# A nanobody against a STAS/SEC14 domain

The surface we are looking at belongs to a STAS/SEC14 domain-containing protein from Massilia. It includes a helix bearing a tyrosine and an arginine, and beside it a strand with backbone available for pairing. Every structure and binding effect I describe was computed, not measured.

Here is the target: MMTDPGAALPPQLDVRVSGDLLLVEVQGEMNEAVLRACQLRVVELAHATGLRRVLYDARAMIAPGANIALMQQKLDDQLGGMKLRRAIVVPGAKLAYLARIAFFEGEDRVFYDDLDAAKAWLREGA

And here is the starting nanobody: QVQLVESGGGLVQAGGSLRLSCAASGFTGSILVMGWYRQAPGKQRELVAAIFDNGDTDYADFVKGRFTISRGNAKNTVYLQMNSLSVEDTAVYYCATNIKYEGSSEIPTYWGQGTQVTVSS

Backbone model:
């Protein structure tokens, strides 16, 4: 069973609307359950709001194995035509690499420790 | 202009070996990671191997023990030694890198144009 509708998000994860953006904050250890909860919540908010620009603040995330990044890639196959523009803010090279795997075929960019640059890029071409 | 140039692909018999090379040029930043991906017709592009600036490596489960990634003396060059090849390894192999530039927080990814590897039974 996927995550329960209406269940509280795991403590590693916060997903909310912030102005014109969907904001995802991730901290600590990533696992399959957290990843699925994140994707489900992002898709739910995107449908409810019509927003398609997502900021992932992953600066406090512990870098997972490559299998978790591949799982995100598979979850993206299930977006059903929804196109997201995503900026991923990382603390270092390992998460930059994993973001490339995870967000392979999208309008996505990776930023080192700079939320403001990521937000600016998300708002370009609006 | 950043360029990644792959070489070393070609036709090989099953059980044989190939060595792929990738050279990155045309940049002023620092390479954080270089790696190899592959894509067979009708399939998604998948990780094969990566090597980080600190020397750490990462391999996809399907290539463990058969392929070895290494970095050349020039830190902008990466090799993939491919042994015990089978028909399932037939694909276009792409080199990719993440580069960090001074004065920018963006970490762009660059891809090569790919080199064909064909394994005949």

Numbering runs sequentially along each chain, without an antibody scheme. The binder's CDR1, CDR2 and framework met the helix around target Y97 and R100, while CDR3 also followed the target strand from R109 to Y112. A script chose the changes, making each variant from the best design so far, which I call the template.

## Facing the helix

With binder changes L32Q and N98D, predicted binding fell far below the template's. L32 in CDR1 had rested on target A93, and N98 in CDR3 had hydrogen-bonded to target R100. The variant could not be placed reliably, so we cannot read its contacts or blame either change alone.

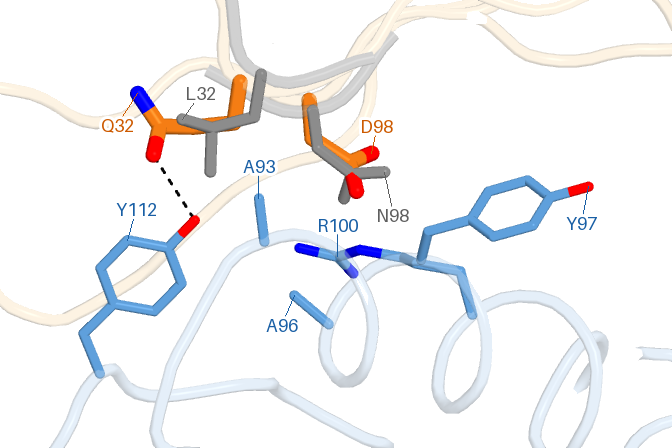
Binder L32Q and N98D near target A93, Y97 and R100, with old side chains gray, new ones orange and target residues blue. The close-ups each come from a single predicted structure, whose polar contacts are dashed; the discussion ignores those that don't recur across predictions.

The T109Q form of the binder was predicted to grip less tightly. Both side chains lay against target R100, but binder Y37 lost its contacts with that arginine, and binder D58 lost its hydrogen bond to target Y97. The longer glutamine may have unsettled its surroundings in this template.

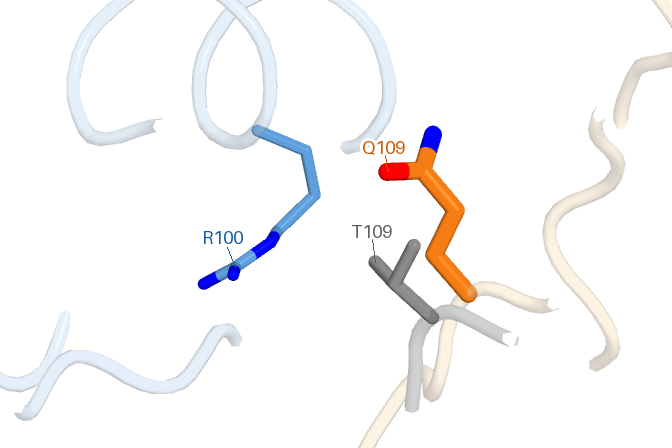
Binder T109Q beside target R100.

The N98R and S105G variant was dropped, with far worse predicted binding and no dependable pose. Binder N98 and S105 had hydrogen-bonded to target R100 and D114, respectively. An arginine might repel target R100, and glycine might loosen CDR3.

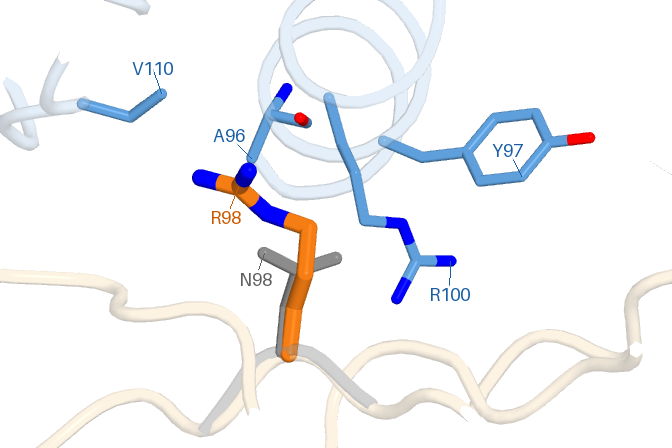
Binder N98R, laid onto the template's pose, near target Y97 and R100.

## Along the strand and around the tyrosine

Once V33K and S105R were made, expected binding decreased sharply. Binder V33 had touched target Y97, while S105 paired its backbone with target Y112. No trustworthy arrangement emerged; perhaps long, charged side chains fit poorly where small ones had sat.

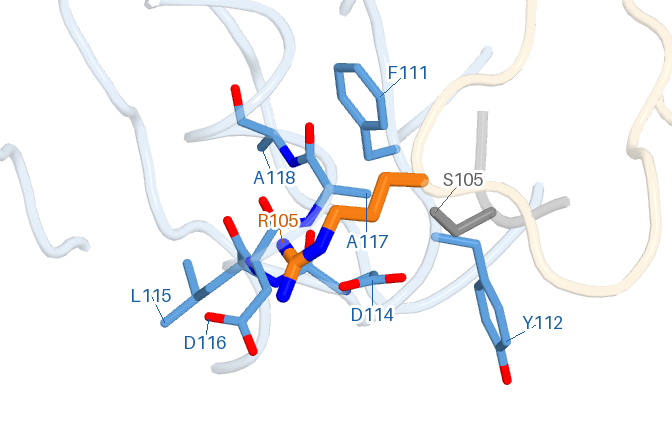
Binder S105R, laid onto the template's pose, near target Y112 and D114.

The D58I and E106L form held on far more weakly in the prediction, and its position was uncertain. Binder D58 had hydrogen-bonded to target Y97, and E106 had formed a salt bridge with target R109. Hydrocarbon side chains can supply neither interaction.

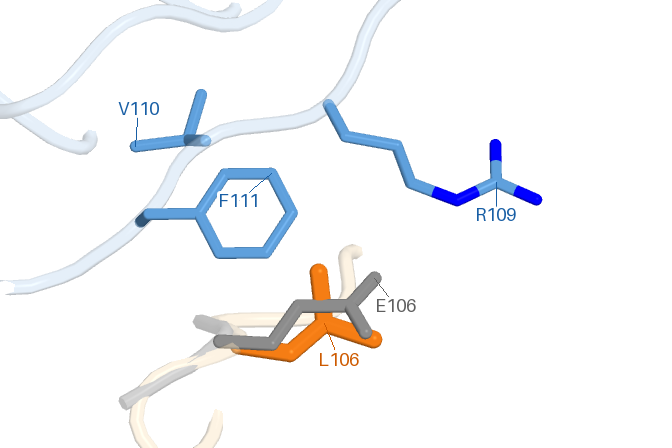
Binder E106L beside target R109, V110 and F111.

The S105F and E106D variant was set aside, predicted to bind much worse. Its contacts were unresolved, but phenylalanine lacks the serine hydroxyl that could bond to target D114, and the shorter aspartate may struggle to reach target R109.

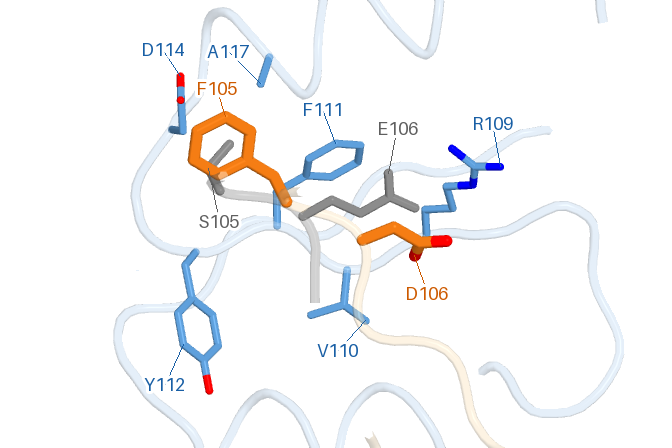
Binder S105F and E106D near target R109, F111, Y112 and D114.

With V33L and E106Q, expected binding fell steeply, and no convincing complex formed. Leucine added bulk where binder V33 had met target Y97, and glutamine removed the charge that had paired with target R109. Either could have been responsible.

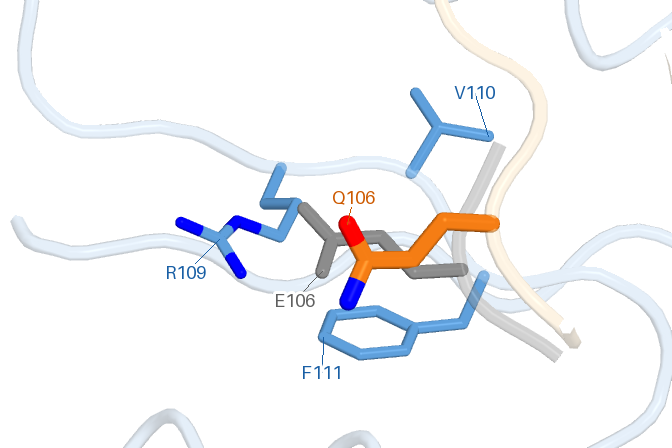
Binder E106Q beside target R109, V110 and F111.

The A50S and F52L form was modelled as gripping far less tightly. In CDR2, A50 and F52 had both pressed against target Y97, with F52 also touching target K94. Lacking a reliable pose, I can only suggest that adding polarity or removing the ring spoiled that packing.

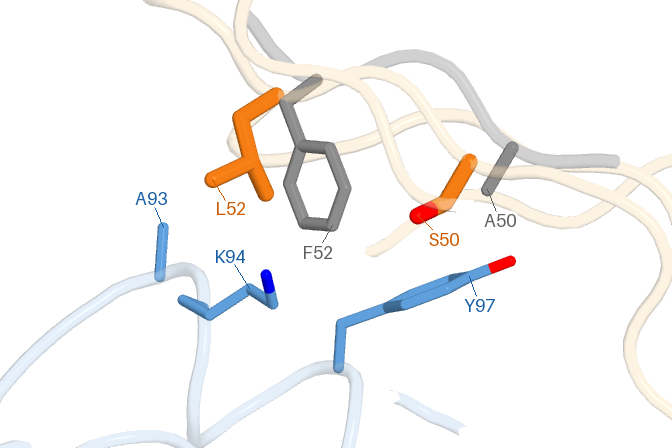
Binder A50S and F52L near target A93, K94 and Y97.

## CDR3 between helix and strand

The N98L and K100L variant was a keeper, predicted to bind better, and became the template. Binder L98 gave up the hydrogen bond to target R100 but lay against that residue and target A96. Binder L100 met target Y112, as the lysine had. Nonpolar packing may have outweighed the losses, which included binder Y37's contacts with target R100 and I101, though neither leucine was tested alone.

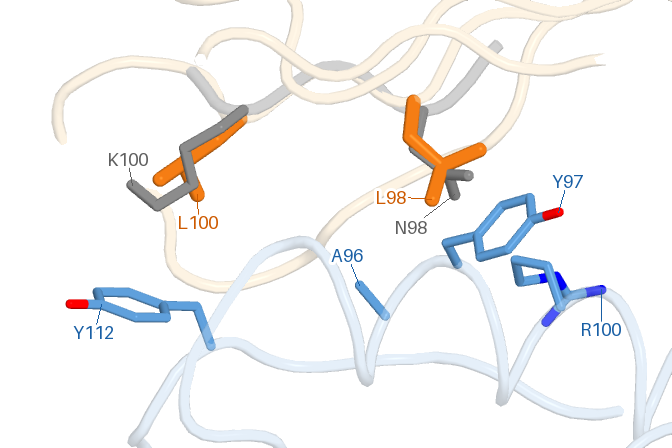
Binder N98L and K100L near target A96, Y97, R100 and Y112.

Once Y101P was added, expected binding increased, and this change was carried forward too. Neither residue at binder position 101 kept up any contact with the target, so contacts do not explain the gain. Proline restricts the backbone and might have steadied CDR3.

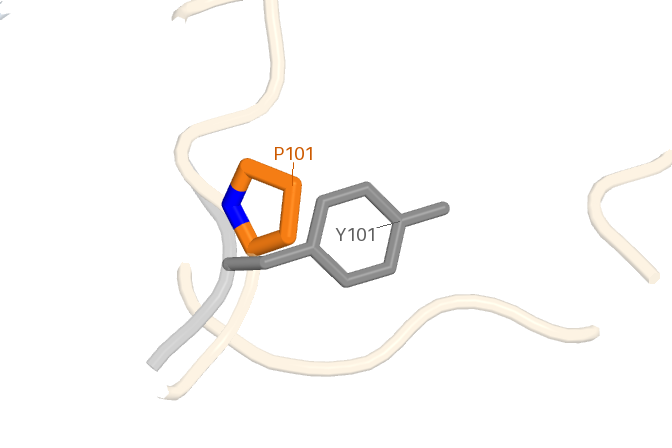
Binder Y101P, with no target residue near enough to draw.

## Around the helix's tyrosine and arginine

The F52Y and T109V form had a much weaker predicted grip than the template. Binder Y52 kept target K94 and Y97 but lost A93, which F52 reached in this template, while V109 still touched target R100. Target Y97 also exchanged its hydrogen-bond partner, from binder D58 to Y37. That rearrangement may have been costly, but we cannot assign it to one change.

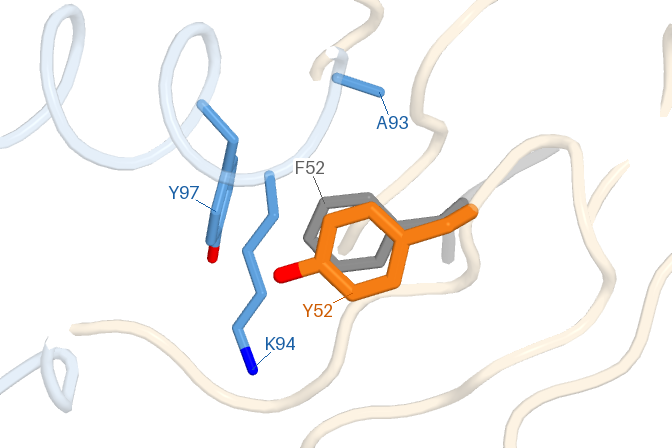
Binder F52Y near target A93, K94 and Y97.

The L98E and T109Q variant was kept as the new template, with better predicted binding. Binder E98 no longer touched target A96, but stayed against target Y97 and R100 and added a hydrogen bond to Y97's backbone. Binder Q109 remained on target R100, and binder I107 gained contact with target A96 and a backbone hydrogen bond to that arginine.

Remember that T109Q alone had lowered predicted binding. Its effect may depend on its neighbours, or E98 may have outweighed its cost.

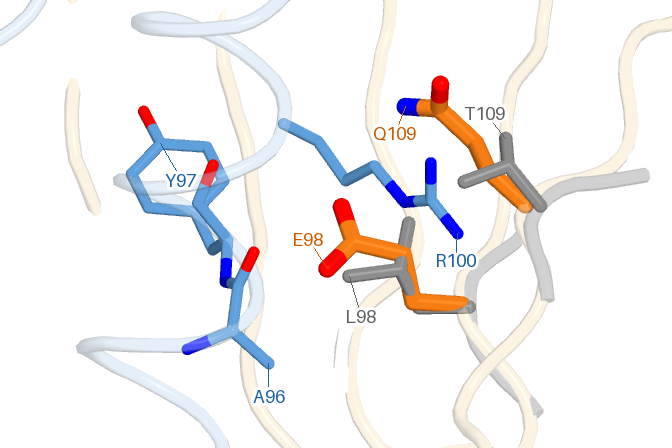
Binder L98E and T109Q near target A96, Y97 and R100.

With F52W alone, expected binding dropped far below the template's. Binder F52 had fitted against target A93, K94 and Y97, whereas the tryptophan variant found no clear placement. Alongside the leucine and tyrosine variants, this suggests a site closely matched to phenylalanine.

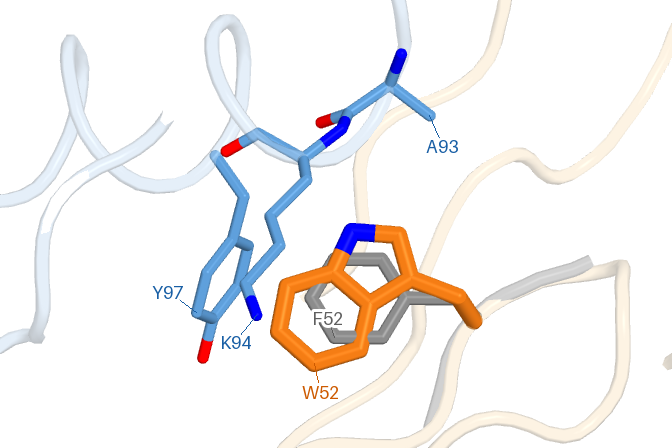
Binder F52W near target A93, K94 and Y97.

## The paired backbones

The S105Y form was predicted to hold the target far less tightly. Binder Y105 preserved the backbone hydrogen bond with target Y112 and still touched target D114, but no longer hydrogen-bonded to it. Tyrosine probably carries its hydroxyl too far out to stand in for serine.

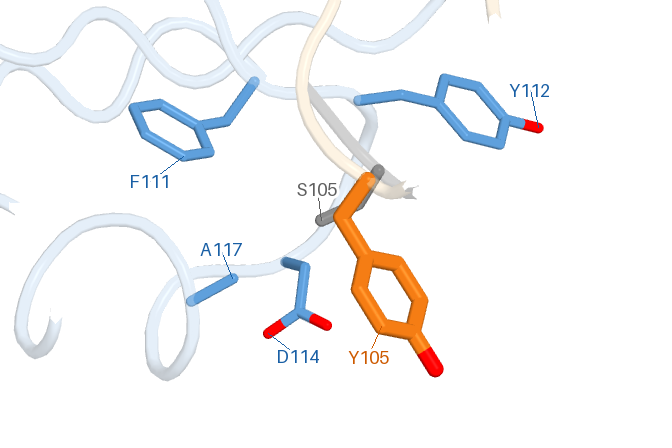
Binder S105Y near target F111, Y112, D114 and A117.

The S105H and I107L variant was dropped, its computed binding much worse and its pose unsettled. Binder I107 had nestled among target A96, V110 and Y112 while pairing backbones with V110. Leucine's different branching might disturb that fit, or histidine might forfeit serine's bond to target D114.

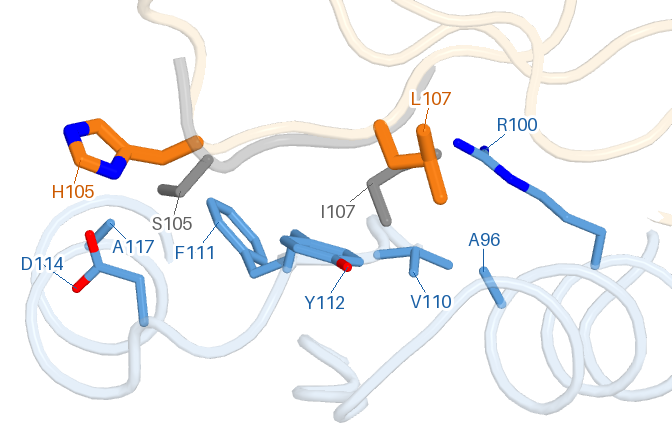
Binder S105H and I107L near target A96, V110, Y112 and D114.

Once I107E was made, expected binding decreased greatly, with no credible pose to inspect. The change put a charge where isoleucine had met the largely nonpolar patch of target A96, V110 and Y112, and burying it there would probably be costly.

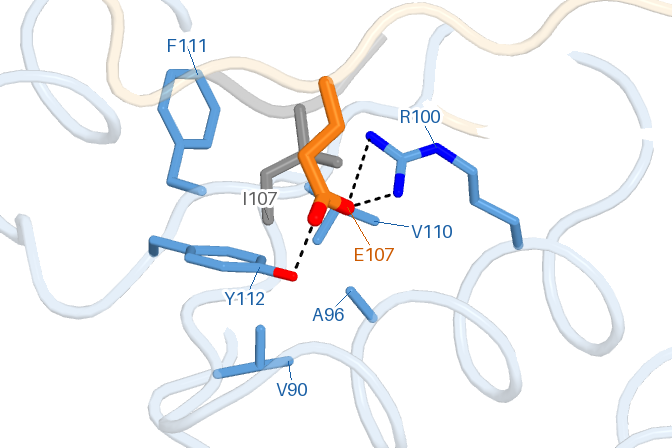
Binder I107E near target V90, A96, R100, V110 and Y112.

## The whole interface

The best design overall carried N98E, K100L, Y101P and T109Q, and was predicted to bind far better than the start.

Here is its sequence: QVQLVESGGGLVQAGGSLRLSCAASGFTGSILVMGWYRQAPGKQRELVAAIFDNGDTDYADFVKGRFTISRGNAKNTVYLQMNSLSVEDTAVYYCATEILPEGSSEIPQYWGQGTQVTVSS

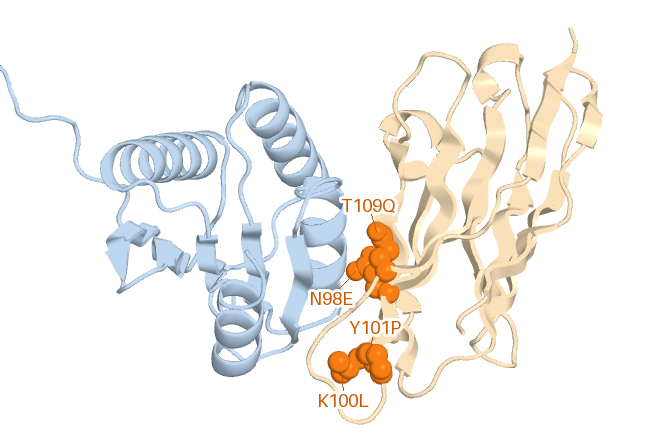
The final complex, with the target pale blue, the binder pale orange and side chains that differ from the start as orange spheres.

So what does this target want? Along its strand, the predictions favor a CDR3 that pairs backbones, with a small serine at 105 for target D114 and a nonpolar isoleucine at 107. They also appear to favor glutamate at binder 106, opposite target R109, although it was never changed alone.

On the helix, they favor phenylalanine at binder 52, with compact V33 and A50 and hydrogen-bonding D58 around target Y97; the evidence for those three comes only from paired changes. The preferred CDR3 combined E98 and Q109 against target R100, L100 against target Y112, and proline at 101.

What the predictions discourage most clearly in the binder is a bulky residue at 105, a negative charge at 107, or a larger ring at 52.